Interviewer: What is the target?

Designer: It is demethylmenaquinone methyltransferase from Bacillota, or possibly one domain of it. The binder is a nanobody of 125 residues.

Interviewer: And the site?

Designer: It covers a helical stretch near the target's N-terminus, with nearby loops and parts of other helices and strands. Every structure here, and every gain, loss or tie, is a computational estimate and not a measurement.

Interviewer: Here are the sequences, numbered straight along each chain with no antibody scheme.

Target: MAHKFNPEKKEKLDNSWRREVLPPKETLLEMGLKSGDIMADIGCGIGYFTTEAAKIVGESGRVYGLDILDEMLRETEEKAKRESISNIETLKTEEYDLKLDDESVTYAFTVNVVHEVEDKELFLREISRVLKAGGKLAVIDFEKREMDMGPPLGHRISIEEMEACLEAVGFKVVKKYSFSDVFYGLLSEK

Starting design: QVQLQESGGGLVQAGGSLRLSCAASGRTWEIAAMGWFRQAPGKEREFVATILFFNNKTYYTDSVKGRFTISRDNAKNTVYLQMNSLKPDDTAVYYCAAEDVYGFYSSGYDGYAYWGQGTQVTVSS

Folding the sequences together gives this model.
Amino acid sequence: MAHKFNPEKKEKLDNSWRREVLPPKETLLEMGLKSGDIMADIGCGIGYFTTEAAKIVGESGRVYGLDILDEMLRETEEKAKRESISNIETLKTEEYDLKLDDESVTYAFTVNVVHEVEDKELFLREISRVLKAGGKLAVIDFEKREMDMGPPLGHRISIEEMEACLEAVGFKVVKKYSFSDVFYGLLSEK
Amino acid sequence: QVQLQESGGGLVQAGGSLRLSCAASGRTWEIAAMGWFRQAPGKEREFVATILFFNNKTYYTDSVKGRFTISRDNAKNTVYLQMNSLKPDDTAVYYCAAEDVYGFYSSGYDGYAYWGQGTQVTVSS
């Protein structure tokens, strides 16, 4: 293969769709992640948000990269290694079991996960369990409206439905966001 | 899955024009952006142009601004790269690429998970 794709260049493109709609550092800061937080990144994937979160929380904080797929955890670990980040711990989880102790994190973050979960309240109660009192949960998912792209409308959960689910579990929604009319964000407190 | 098929490459004299096409098939509703990359012999693959589907905003690498135009047809499954005022330095294999709406989980080049086979563009002096 004479013209290989260079894997070290994976993260350099500033003008990609994902970086236009959800730039990782700016999104996390806007949604209230701060120095010293102990964060759960729920459905961390390849570590797109995870490594930037680790830089934000700093040496006094920690990020748990949580995913049900071993392949995703390995990608996140490799990204952390390439960026010389030491305050990330990856954990293989189950859909309704985050494998963290009660009240062990100050901040939870989940993007594009809730719309795929069958029992949304059970999922959110598990997040509530791992959050300390006064801890924050940031949820980002697709706006529920006709679009040229993304999951079918019937698979999306509207911001109103998401807010209702959060409140049913006992979260108090404190701020709402729109990311380029593609995603909504809800910041809530336990 | 998404498949990408390029066409339109060839040999052209400096100052000339070519139009590249890329047709997407399969699960095209999963495409958030499409773009063009190029790779000259012995060099790394580099970004050329992209169009974002949600707002039709376009981006270009500096060396092609004002000469290349990316566009998308009404069917939204095909993008074009109109290349004008071509220079020998534009000689490369041009690759169509597509970014997934779930690009946050893609290990491809900065979220570009789907790639075409490439089409050769050769600009003679």
């Amino acid at each position: 293969m004479a013209h290989k794709f260079n894997p070290e260049k994976k993260e350099k493109l500033d003008n990609s769709w994902r970086r236009e709609v959800l730039p990782p550092k700016e999104t996390l800061l806007e949604m209230g992640l701060k120095s010293g937080d102990i964060m759960a990144d729920i459905g961390c994937g390849i570590g797109y948000f995870t490594t930037e979160a680790a830089k934000i929380v700093g040496e006094s904080g920690r990020v748990y990269g949580l995913d049900i797929l071993d392949e995703m955890l390995r990608e996140t670990e490799e990204k952390a290694k390439r960026e010389s980040i030491s305050n990330i711990e990856t954990l293989k989880t189950e859909e309704y079991d985050l494998k963290l102790d009660d009240e062990s994190v100050t901040y939870a973050f989940t993007v594009n996960v809730v719309h795929e979960v069958e029992d949304k309240e059970l999922f959110l109660r598990e997040i509530s369990r791992v959050l300390k009192a006064g801890g924050k949960l940031a949820v980002i998912d697709f706006e529920k409206r006709e679009m040229d792209m993304g999951p079918p409308l019937g698979h999306r959960i509207s911001i109103e439905e998401m807010e209702a689910c959060l409140e049913a579990v006992g979260f108090k929604v404190v701020k709402k966001y729109s990311f380029s009319d593609v995603f909504y964000g809800l910041l809530s407190e336990k | 899955q998404v498949q990408l098929q390029e066409s339109g490459g060839g040999l052209v004299q400096a100052g000339g024009s070519l139009r590249l096409s890329c047709a997407a098939s399969g699960r095209t509703w999963e495409i958030a952006a499409m773009g063009w990359f190029r790779q000259a012999p012995g060099k790394e693959r580099e970004f050329v142009a992209t169009i974002l589907f949600f707002n039709n905003k376009t981006y270009y690498t500096d060396s092609v601004k004002g000469r290349f135009t990316i566009s998308r047809d009404n069917a939204k499954n095909t993008v074009y790269l109109q290349m004008n005022s071509l220079k020998p330095d534009d000689t490369a294999v041009y690759y169509c690429a597509a970014e997934d709406v779930y690009g946050f989980y893609s290990s491809g080049y900065d979220g570009y998970a789907y790639w075409g086979q490439g089409t050769q563009v050769t600009v003679s002096s």

Does S106N, in CDR3, make this nanobody a better binder?

Designer: No, it is predicted to be about the same. The serine only grazes the target's R18 and I46, and the asparagine, in a shifted pose, only grazes G43, G45, D67 and M72. Small gains and losses elsewhere seem to cancel. The starting design remains the current lead.

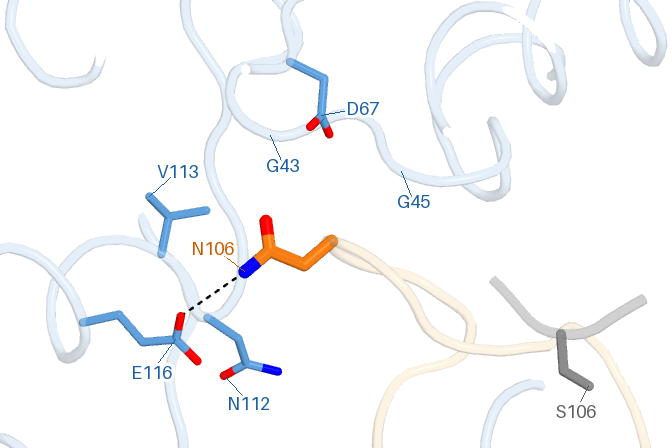
S106N near the target's G43, G45 and D67, with the old binder laid onto the new pose, the old side chain gray, the new one orange and target residues blue. These views use one predicted model apiece and draw its polar contacts as dashes; the text goes by what most predictions agree on, which may be fewer bonds.

Interviewer: How would you characterise the outcome of D110G, also in CDR3?

Designer: Predicted binding is impaired. The binder's D110 forms salt bridges with the target's R18 and R19, and hydrogen-bonds to the backbone of K10 and L13. The glycine variant cannot be placed reliably on the target. Losing the carboxylate is a likely cause, though added loop flexibility could contribute. The edit is dropped.

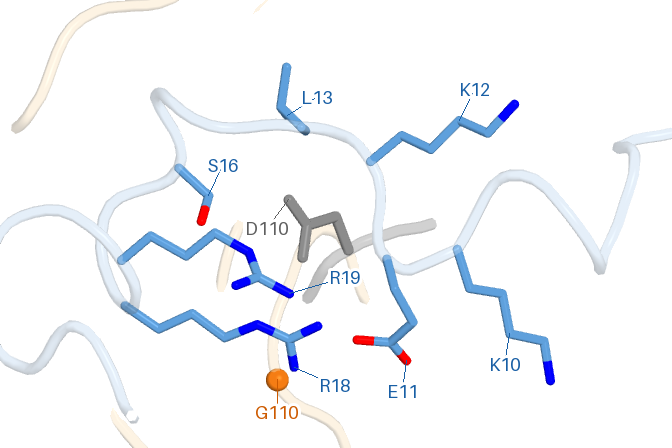
D110G laid onto the earlier design's pose, near the target's K10, L13, R18 and R19.

Interviewer: How would D110T change the interaction?

Designer: It is expected to weaken it, again leaving no dependable pose. Threonine is less flexible than glycine and can hydrogen-bond, but it is just as uncharged. Together, the two variants suggest that this design relies on an acid facing the target's arginines. D110 stays.

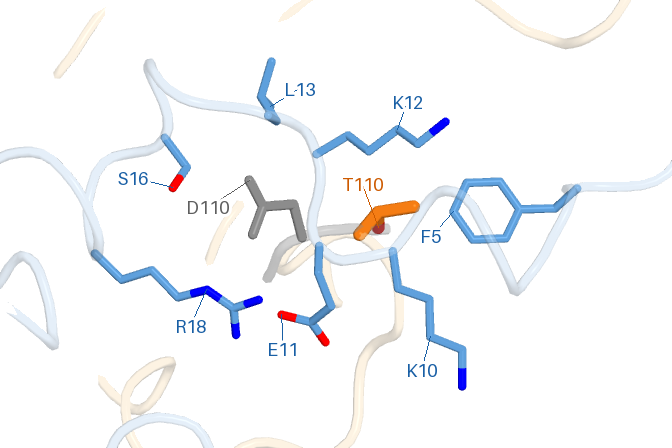
D110T laid onto the earlier design's pose, near the target's K10, L13 and R18.

Interviewer: Would the F54Y variant, in CDR2, bind better or worse than the current lead?

Designer: Neither, the prediction is about level. Both rings rest against the target's V21, M149, S180 and V182. Tyrosine hydrogen-bonds to the target's E20 but gives up phenylalanine's contact with W17, which looks like an even trade. The current lead keeps F54.

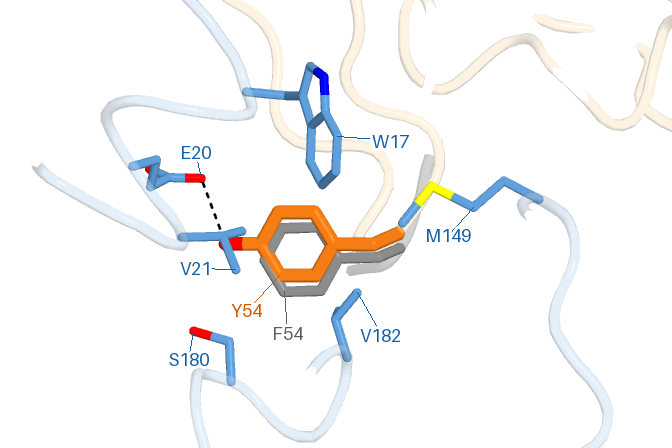
F54Y among the target's W17, E20, V21, M149, S180 and V182.

Interviewer: Does binding survive A32S+Y102G+Y105F intact?

Designer: No, it is predicted to weaken sharply. In the current lead, CDR1's A32 touches the target's W17. In CDR3, Y102 lies against the target's P151, while Y105 contacts G45 and M72 and hydrogen-bonds to the backbone of V111. The edits add polarity beside a tryptophan and remove a ring and a hydroxyl. With no trustworthy pose, I can't say which matters. None is kept.

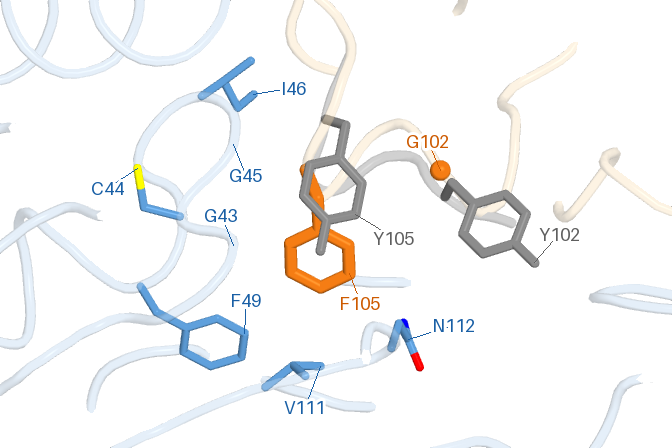
Y105F and Y102G near the target's G45, I46, V111 and N112.

Interviewer: Does F104D+G108A+Y112R, all in CDR3, make a better binder?

Designer: No, a far worse one in the prediction, with no settled pose. The binder's F104 sits among the target's W17, R18, L22, Y48, F49 and F183, a largely hydrophobic pocket where an aspartate would probably be costly. Its G108 and Y112 only brush the target's K10 and L13, but changing them could reshape the loop. The causes can't be separated, and the set is dropped.

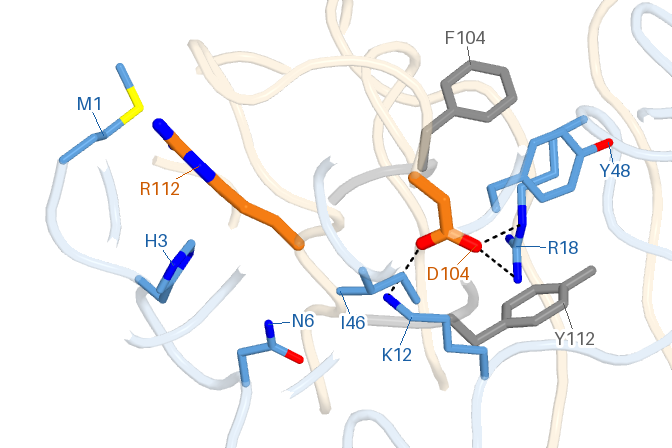
F104D and Y112R near the target's K12, R18, I46 and Y48.

Interviewer: What is the outcome of L52F, in CDR2?

Designer: Improved binding is predicted. Leucine contacts the target's W17 and E20. Phenylalanine keeps both and also reaches N15 and S16, so the broader ring probably covers this surface more fully. Elsewhere, the binder's E44 gains packing against the target's K9, and its Y102 against N112. This becomes the current lead.

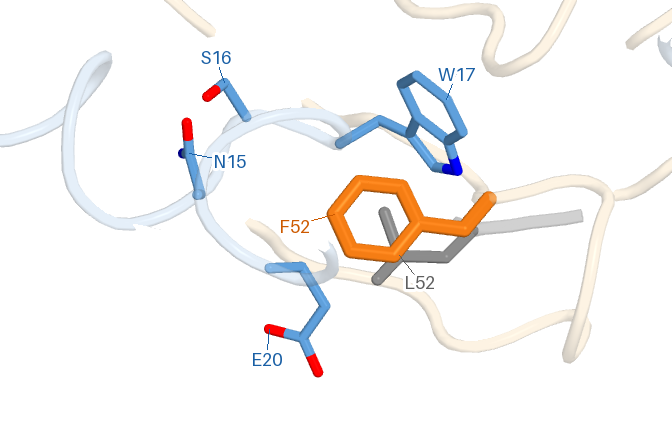
L52F beside the target's N15, S16, W17 and E20.

Interviewer: How would Y105S, in CDR3, change the interaction?

Designer: It is predicted to strengthen it. In the current lead, Y105 now only skims the target's I46, and serine makes no lasting contact. The binder's E99 gains a hydrogen bond to the target's S16 and its F104 meets V111, while the packing just gained by E44 and Y102 goes. Removing an underused ring may let CDR3 settle differently. Y105S is carried forward.

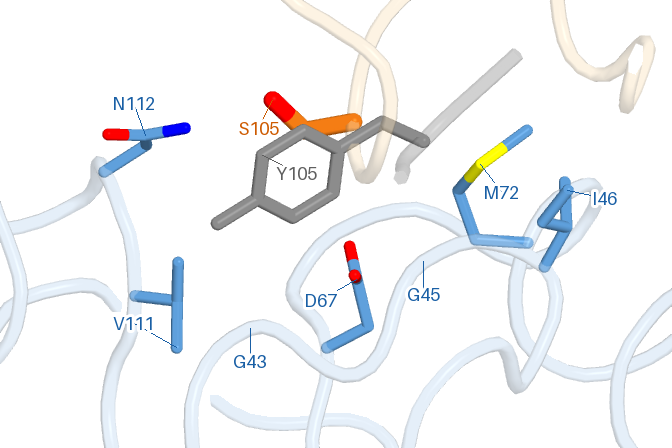
Y105S near the target's G45, I46, M72 and V111.

Interviewer: Would F52L+G103L+Y112T bind better or worse than the current lead?

Designer: Far worse, by the prediction, and it has no reliable placement. F52L gives up the ring that spans the target's N15, S16, W17 and E20. The starting design docks with leucine there, though, so the CDR3 edits may contribute. The binder's G103 and Y112 only graze the target's R18 and N15, but replacing a glycine can strain a loop. All are discarded.

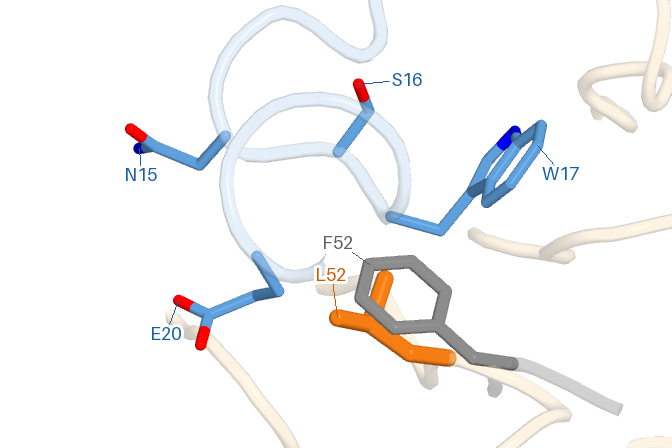
F52L beside the target's N15, S16, W17 and E20.

Interviewer: Does binding survive E30R, in CDR1, intact?

Designer: Yes, and it is predicted to improve. Neither side chain makes a persistent contact with the target, so local contacts don't explain this. The pose shifts, and the binder's Y102 now lies against the target's N112 and H115, hydrogen-bonding to the histidine. The binder's F104 leaves the target's R18 and L22, and its D100 loses a backbone hydrogen bond to W17. E30R joins the current lead.

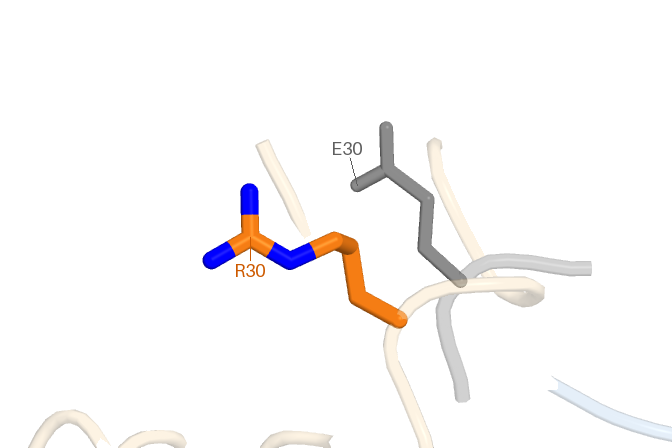
E30R, with no target residue close enough to be drawn.

Interviewer: Does F52H+F53E+Y112F make a better binder?

Designer: No, it is computed to be far worse. Histidine at 52 hydrogen-bonds to the target's E20 and the backbone of N15 and W17, but of phenylalanine's packing it keeps only that on W17. The binder's F53 lightly touches the target's D148 and M149, whereas glutamate holds no contact and may be repelled by D148. F112 gains the target's L13. The binder's F54 also loses the target's V21, and its K76 loses a salt bridge to D148. The new hydrogen bonds apparently don't compensate, though no single edit can be blamed. The current lead stands.

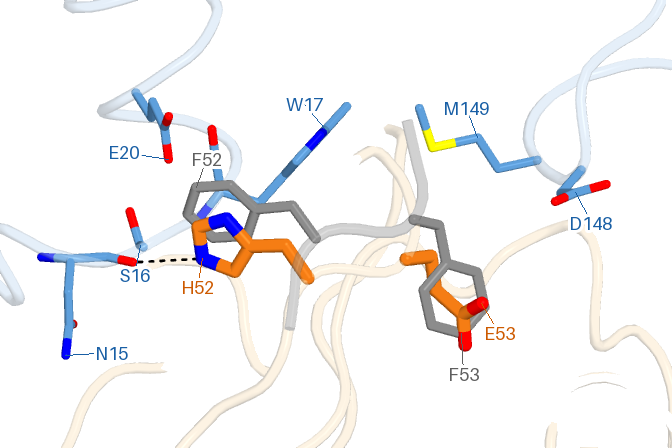
F52H and F53E near the target's N15, W17, E20, D148 and M149.

Interviewer: How would you characterise Y109F, in CDR3?

Designer: Predicted binding is essentially unchanged. The binder's Y109 touches the target's F5 and K9 in the starting design, but in the current lead it has no regular partner, and phenylalanine finds none either. The binder's K76 loses its salt bridge to the target's D148 at no evident cost. The edit is not adopted.

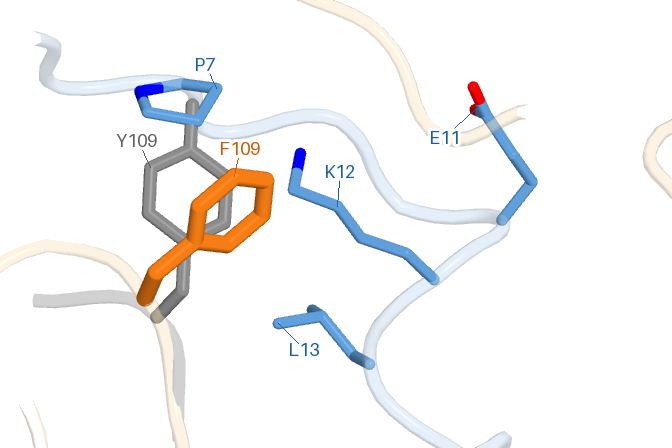
Y109F near the target's P7, E11, K12 and L13.

Interviewer: How would A32Q+D100E+G108R change the interaction?

Designer: It is expected to weaken it greatly, leaving no credible pose. The binder's A32 sits against the target's W17, where glutamine may not fit. Its D100 grazes the same tryptophan, and its G108 grazes the target's K10, which could repel an arginine. Every edit adds bulk, so crowding is plausible but unproven. None is carried forward.

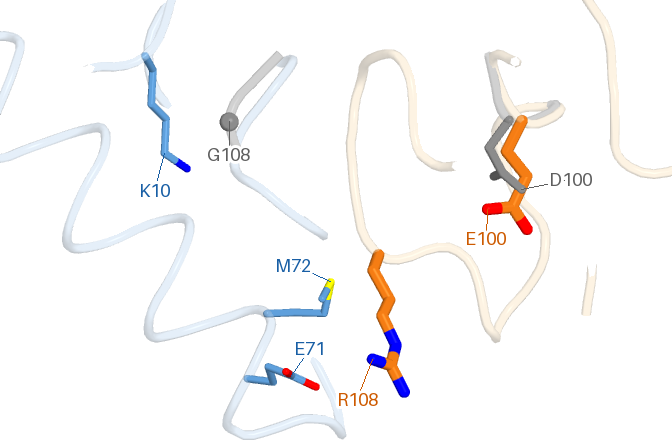
G108R and D100E laid onto the earlier design's pose, near the target's K10, E71 and M72.

Interviewer: Would M34T+F104L+Y109D bind better or worse than the current lead?

Designer: Better, according to the prediction. The binder's F104 has by now left its original pocket and rests on the target's M72, a hydrophobic contact that leucine preserves. Positions 34, in CDR1, and 109 have no stable target contact before or after. The pose shifts, and the binder's framework N74 hydrogen-bonds to the target's D148 as K76 lets go of it. The backbone of the binder's Y102 bonds to the target's R18, while its V101 loses F142. The gain seems indirect and belongs to the set, which enters the current lead whole.

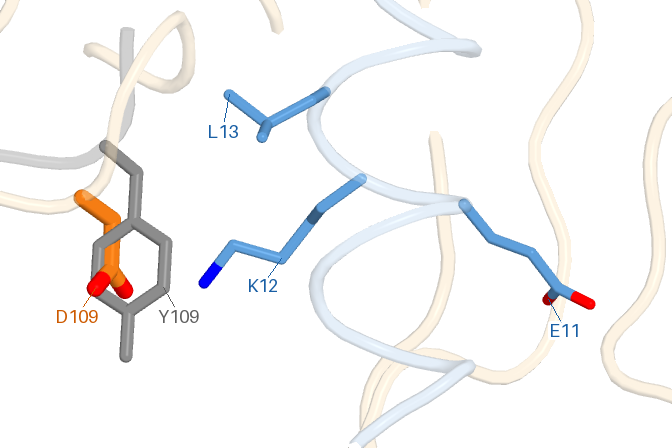
Y109D near the target's E11, K12 and L13.

Interviewer: Does binding survive V101Y, in CDR3, intact?

Designer: No, it is predicted to fall steeply. Valine fits against the target's M149 and G150. Tyrosine keeps G150 and reaches W17, F142 and P151, but loses M149. The binder's F54 loses M149 too, and its E44 ends up near the like-charged target residue E8. The large ring probably disturbs the fit around that methionine despite touching more of the target. V101 stays.

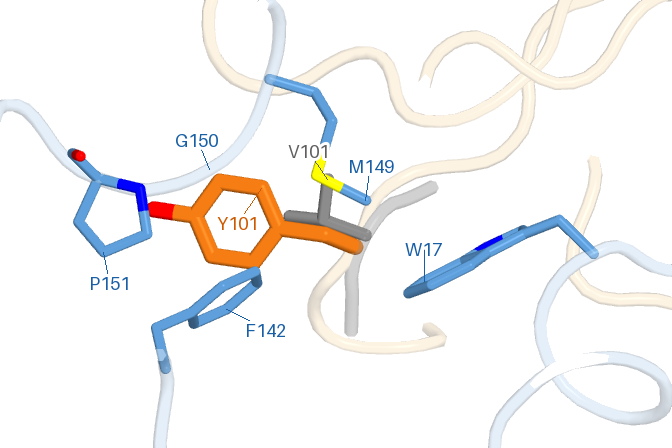
V101Y among the target's W17, F142, M149, G150 and P151.

Interviewer: Which design is best overall?

Designer: The one carrying E30R+M34T+L52F+F104L+Y105S+Y109D. It is predicted to bind far better than the starting design, with a confidently modelled interface.

Final design: QVQLQESGGGLVQAGGSLRLSCAASGRTWRIAATGWFRQAPGKEREFVATIFFFNNKTYYTDSVKGRFTISRDNAKNTVYLQMNSLKPDDTAVYYCAAEDVYGLSSSGDDGYAYWGQGTQVTVSS

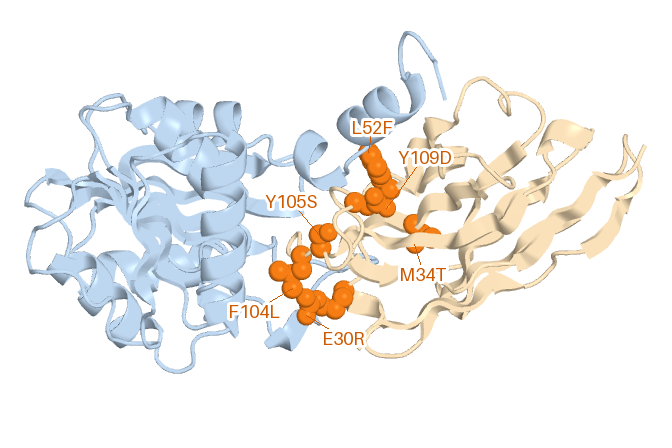
The whole final complex, with the target pale blue, the binder pale orange and the side chains that differ from the start as orange spheres.

Interviewer: So what does this target want from a binder?

Designer: The predictions favor close packing around the target's W17, supplied by phenylalanine at binder position 52 and alanines at 32 and 33. They accept phenylalanine or tyrosine at 54, against the target's V21, M149 and V182. The target's M149 to P151 loop is met by the binder's W29 and V101, with compact valine preferred to tyrosine at 101. A hydrophobic residue at 104 covers the target's M72, and serine is preferred to tyrosine at 105.

Polar contacts surround this packing. The binder's K57 and Y59 engage the target's E20, its R72 and N74 engage D148, and its E99 bonds to S16 and the backbone of W17. Its Y102 hydrogen-bonds to the target's H115 and E116. Aspartate at binder position 110 matters in the starting pose, although its salt bridges are absent from the final model.

The predictions argue against a bulky ring at 101 and against removing that aspartate from the starting design. More tentatively, since these edits come in groups, they discourage acids at 53 or 104, larger or polar residues at 32, and replacing CDR3's glycines. They also favor judging the whole pose, because several gains come from positions that never hold a contact with the target after the edit.